Side-chain changes in a nanobody designed against a Shewanella mangrovi GRAM domain-containing protein

The target sequence, which may be one domain of the protein, is: MNMELRDGEKIVKEGPANLQRGIEAVGGKLFLTTQRLVFTSHKFNVQTGSTNIEVKNIQSCQPRWTKFLGVIPLIPNSLAVLATDGKEYCFVLYGREKWAAEIEAQKNA

The starting nanobody sequence is: QVQLVESGGGLVQPGGSLRLSCVDSRSNIRIYILNWYRQAPGKERELVAALGPNGTTYYADSVKGRFTISRDNAKNTVYLQMRDLKPEDTAVYYCNLQNLFSPEESPWGQGTQVTVSS

The site includes a hydrophobic patch (F68, L69, I72, L74 and I75), met by the nanobody's CDR1, CDR2 and part of CDR3. Target I23, E24 and F44 face the framework, while CDR3 also reaches target P16 to N18, A25 and V92 to Y94. Positions are counted sequentially along each chain, without antibody numbering.

All structures and binding outcomes here are computed predictions, and none comes from an assay. Each step modifies the parent sequence, meaning the best design so far, and is compared with it.

The first step replaces I with F at position 33 in CDR1, where the isoleucine packs on target F68 and L74. The variant is less likely to bind, by the model, and is dropped. It has no reliable pose, so the reason is uncertain, but a rigid ring may be too bulky for this space.

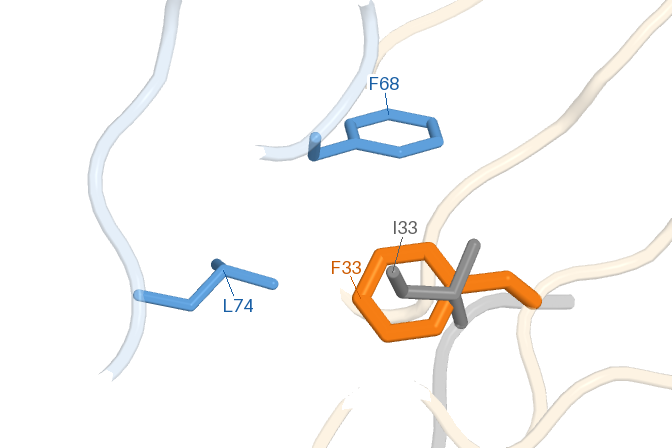
I to F at position 33 beside target F68 and L74, with the old side chain gray, the new one orange and target residues blue. These views use one predicted model apiece and draw its polar contacts as dashes; the text goes by what most predictions agree on, which may be fewer bonds.

Next comes E to Y at position 104 in CDR3. The glutamate only grazes target P16 and N18. Predicted binding is essentially unchanged, and the parent stays. The tyrosine brushes target N18 and Y94, and binder S102 now rests on that Y94. Neither large side chain seems to find much to hold.

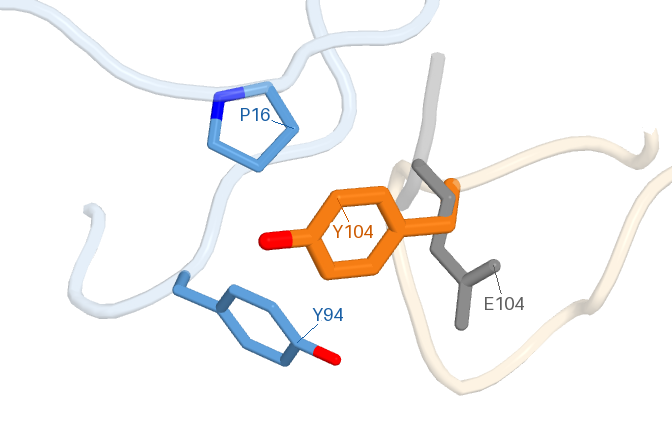
E to Y at position 104, with target P16 and Y94.

At neighboring position 105, E becomes D. The glutamate lies against target M1 and K29. The two designs perform about equally in silico, so E remains. The shorter aspartate has no lasting target contact, which suggests that those contacts contribute little.

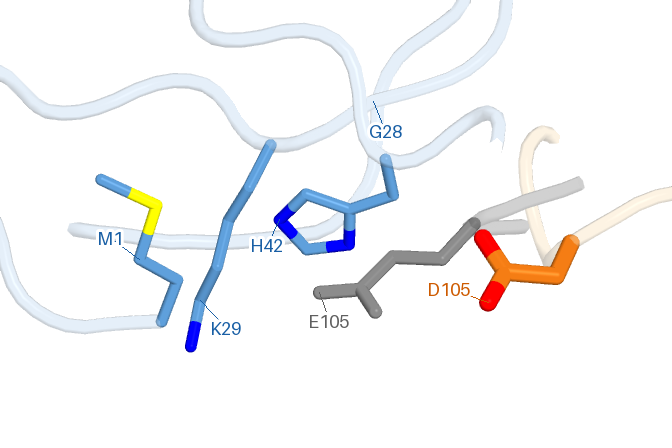
E to D at position 105, with target M1, G28, K29 and H42.

Position 104 is then changed from E to G, removing the side chain that skims target P16 and N18. This is predicted to strengthen binding, and the variant becomes the parent sequence. The glycine backbone hydrogen-bonds to target N18 and H42, although binder P103 loses contact with target P16. Glycine's small size and flexibility probably let the main chain approach these polar partners.

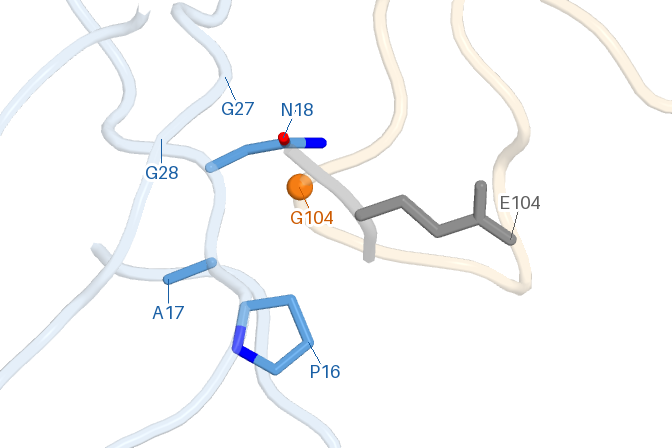
E to G at position 104, with target P16, A17, N18, G27 and G28.

E to D at position 105 is tried again, now beside G104, where the glutamate has no steady target contact. The variant outperforms its parent in silico and is carried forward. Aspartate makes no steady contact either, and binder P103 slips off target A17, so the contacts do not explain the gain. The same replacement was neutral earlier, so its effect appears to depend on the neighboring residue.

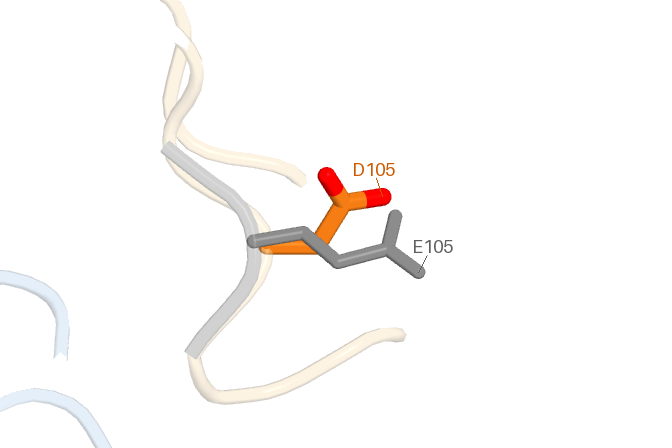
E to D at position 105, with no target residue near enough to draw.

The following step replaces Q with Y at position 98 in CDR3. In this parent the glutamine lightly touches target N18, A25 and V92. Predicted binding is sharply reduced, and Q stays. Tyrosine does pack on target N18 and A25, but added contact need not mean a better fit, and its ring may crowd a space suited to a slimmer polar residue.

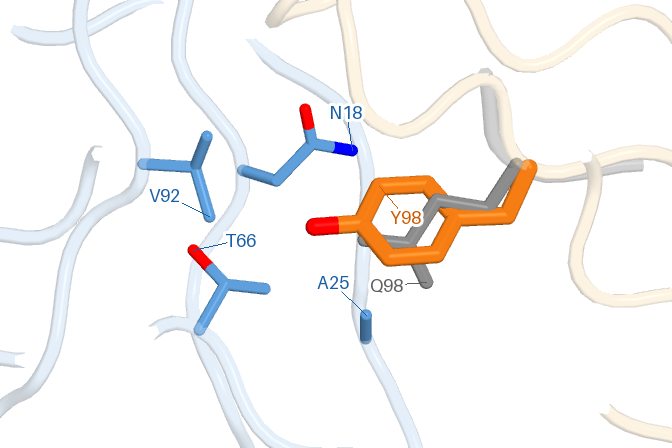
Q to Y at position 98, with target N18, A25, T66 and V92.

In CDR2, T becomes N at position 57, which has only glancing contact with target L69. The model finds binding about as likely as before, and the parent is retained. Asparagine touches L69 just as lightly, consistent with a peripheral position.

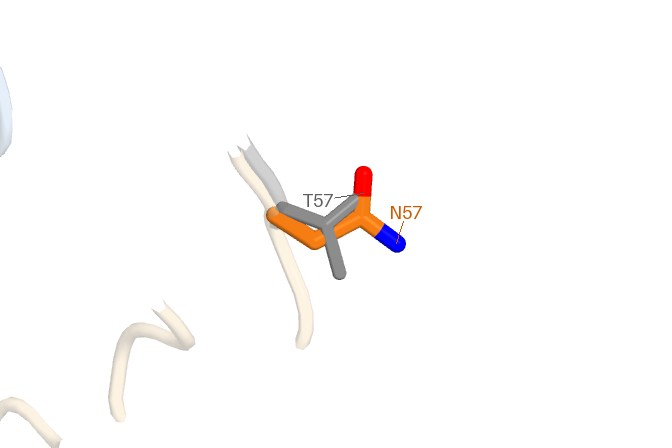
T to N at position 57, with no target residue near enough to draw.

P to I at position 103 alters a CDR3 residue seated on target V92, L93 and Y94. The replacement is predicted to weaken binding and is not kept. Isoleucine holds those contacts and adds packing on target A17 and a backbone hydrogen bond to target Y94. However, binder L100 loses its packing on target I75 and its backbone bond to N77, and binder S102 loses its hydrogen bond to target Y94. Proline probably holds the loop in a shape that serves its neighbors.

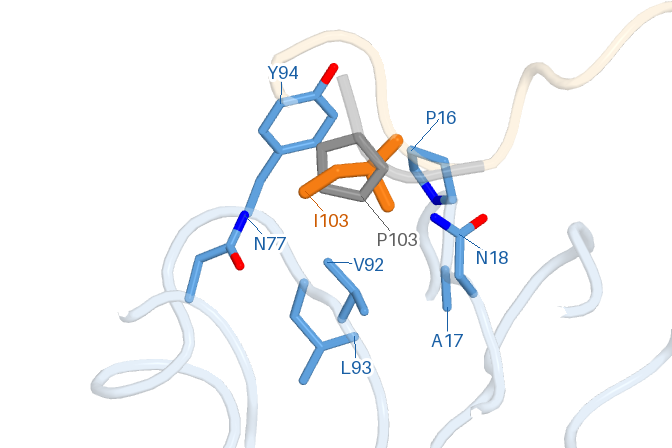
P to I at position 103, with target P16, A17, N18, N77, V92, L93 and Y94.

One step combines P to R at position 53, Y to L at position 58 and G to E at position 104. In the parent, P53 packs on target L74, Y58 on target I23 and L69, and the G104 backbone bonds to target N18. The combination is much less likely to bind, by the model, and is discarded. No dependable pose emerges. Placing a charge by the hydrophobic patch, shrinking the tyrosine and undoing the glycine could each contribute.

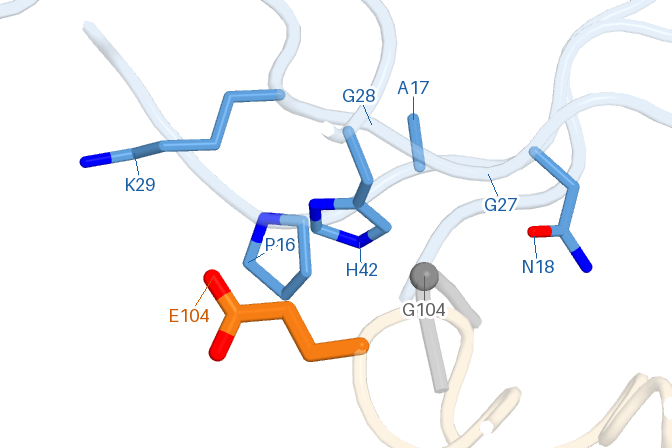
G to E at position 104, with target P16, A17, N18, G27, G28, K29 and H42.

Y to L at position 58 is then tested alone, replacing the CDR2 ring that spans target I23 and L69. It underperforms in silico, so tyrosine stays. Leucine reaches L69 but not I23, and binder L47 loses its packing on target E24. Being hydrophobic is apparently not enough without the ring's reach.

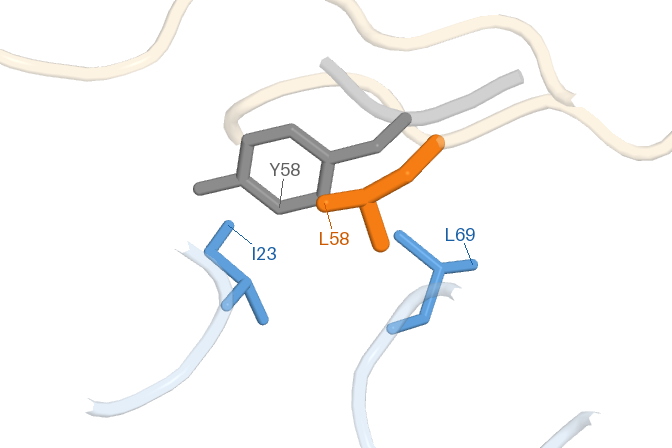
Y to L at position 58, with target I23 and L69.

The next step makes adjacent CDR3 replacements: L to P at position 100, F to R at position 101 and S to R at position 102. L100 packs on target L74 and I75 and bonds to N77 through its backbone, F101 packs on target I75, and S102 hydrogen-bonds to target Y94. Predicted binding is improved, and this becomes the parent sequence.

P100 keeps the leucine's contacts and R101 still lies on target I75, while R102 only brushes target Y94. Binder Q98 regains a hydrogen bond to the backbone of target A25, and P103 again packs on target A17. Proline may stiffen the loop, and arginine can pack through its carbon chain while leaving its charge in water, but no replacement can be credited individually.

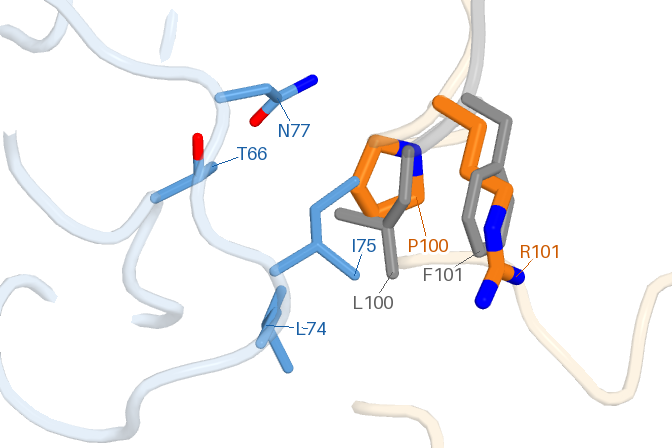
L to P at position 100 and F to R at position 101, with target T66, L74, I75 and N77.

Back in CDR2, T becomes I at position 56, where threonine rests on target F68 and I72. Predicted binding stays about level, and T is kept. Isoleucine touches the same residues, so the smaller branched side chain may already supply the useful packing.

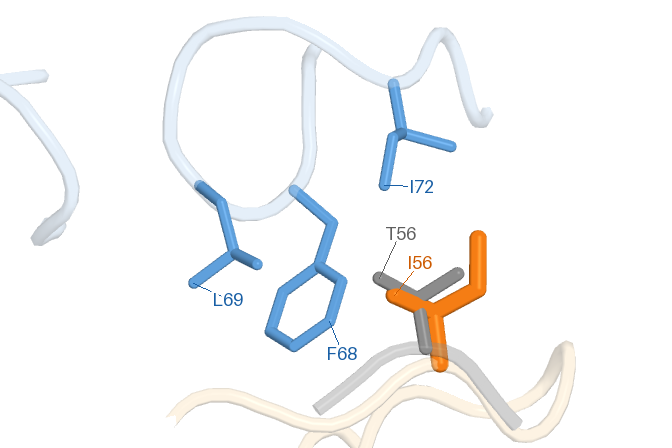
T to I at position 56, with target F68, L69 and I72.

That T to I replacement at position 56 is next joined by G to S at position 52 and Q to F at position 98. In the parent, G52 grazes target F68, T56 packs on target F68 and I72, and Q98 packs on target A25 and bonds to its backbone. The set is predicted to weaken binding and is dropped.

S52 and I56 pack on target F68, but the I72 contact goes. F98 packs on target N18, A25 and T66 without the hydrogen bond. Binder P100 gains target T66 and S106 bonds to target N18, while binder I33 loses target L74, Y37 loses its bond to target E24, and L47 no longer packs on E24. The ring at 98 is a plausible cause, given the tyrosine result, though it is not isolated here.

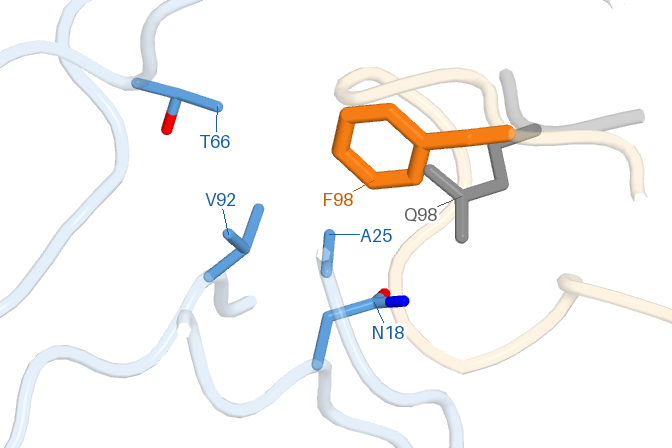
Q to F at position 98, with target N18, A25, T66 and V92.

Y to A at position 58 removes the ring lying across target I23 and L69. By the model, this variant is less likely to bind, and the parent stands. Like leucine, alanine keeps L69 and loses I23, supporting the inference that this position should reach both.

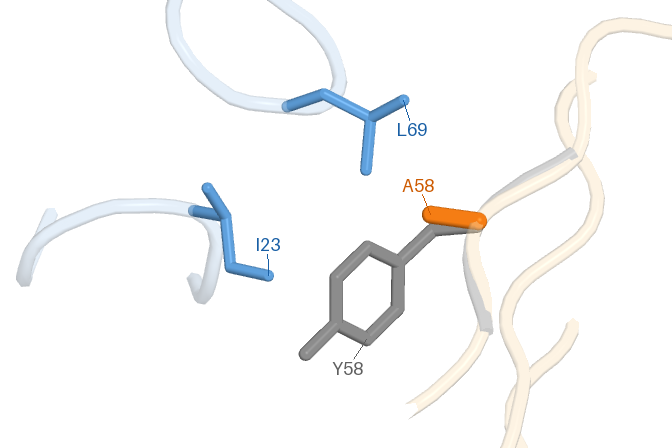
Y to A at position 58, with target I23 and L69.

Another step combines I to G at position 33, Y to K at position 58 and P to G at position 103. I33 packs on target F68 and L74, Y58 on target I23 and L69, and P103 on target A17 and V92 to Y94. The variant underperforms badly in silico and is set aside. The model cannot place it with confidence. Losing nonpolar packing across the site is a likely reason, though the individual effects cannot be separated.

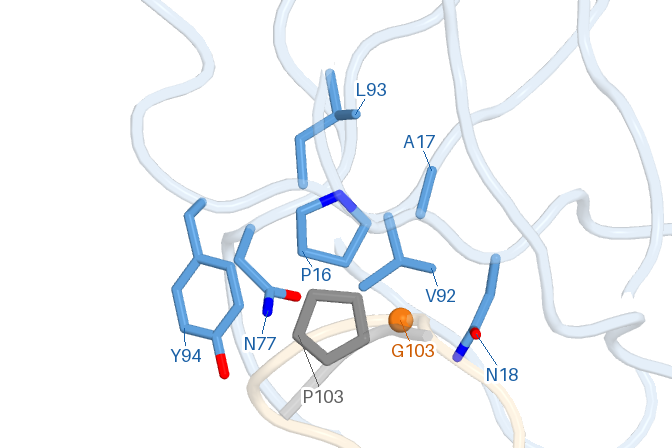
P to G at position 103, overlaid on the parent's pose, with target P16, A17, N18, N77, V92, L93 and Y94.

N to G at position 54 removes a CDR2 side chain that just reaches target I72. Predicted binding shows no real change, and N is retained. Glycine has no steady contact, so the asparagine seems to add little.

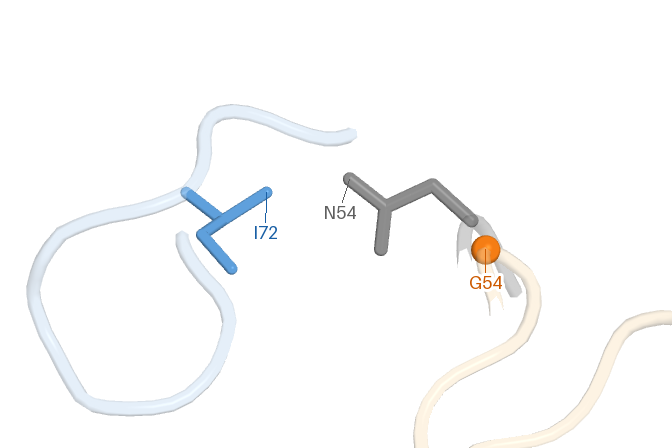
N to G at position 54, with target I72.

In CDR3, S becomes N at position 106, where serine skims target G27. The variant matches its parent in silico and is not adopted. Asparagine only grazes target N18 and G27, probably too lightly to matter.

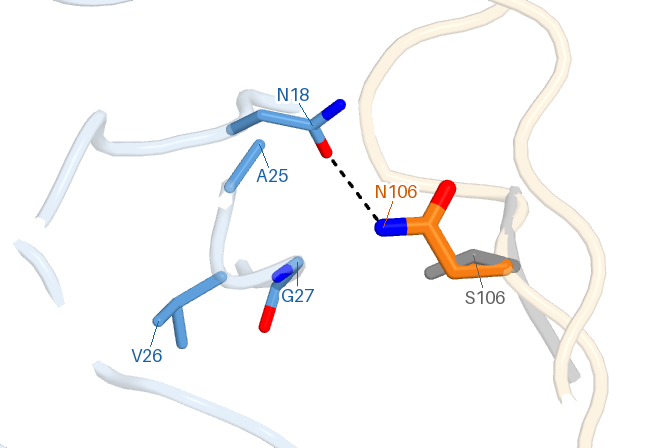
S to N at position 106, with target N18, A25, V26 and G27.

The best design overall carries P100, R101, R102, G104 and D105, all in CDR3. It is far more likely to bind than the start, by the model, although its predicted interface is only moderately confident. Its sequence is: QVQLVESGGGLVQPGGSLRLSCVDSRSNIRIYILNWYRQAPGKERELVAALGPNGTTYYADSVKGRFTISRDNAKNTVYLQMRDLKPEDTAVYYCNLQNPRRPGDSPWGQGTQVTVSS

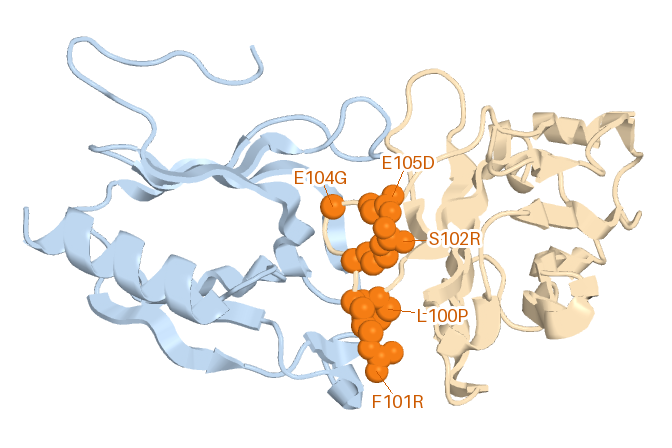
The final complex, with the target pale blue, the binder pale orange and side chains that differ from the start as orange spheres.

For this target, the predictions favor closely fitted nonpolar packing: isoleucine at binder position 33 against target F68 and L74, and tyrosine at 58 spanning target I23 and L69. Binder A50, P53 and T56 also cover the hydrophobic patch. Framework Y37 and R45 offer target E24 a hydrogen bond and a salt bridge, L47 packs on target I23 and E24, and W108 covers target F44, though these framework positions were never varied.

In CDR3, the predictions favor slim, polar glutamine at 98 by target A25, proline at 103 on target V92 to Y94, and glycine at 104 with its backbone near target N18 and H42. P100, R101 and R102 are supported as a group, and D105 only alongside G104. The replacements tried at 54, 56, 57 and 106 make little predicted difference on their own. The model argues against aromatic rings at 33 or 98, smaller side chains at 58, and giving up the proline at 103, even for extra local contacts.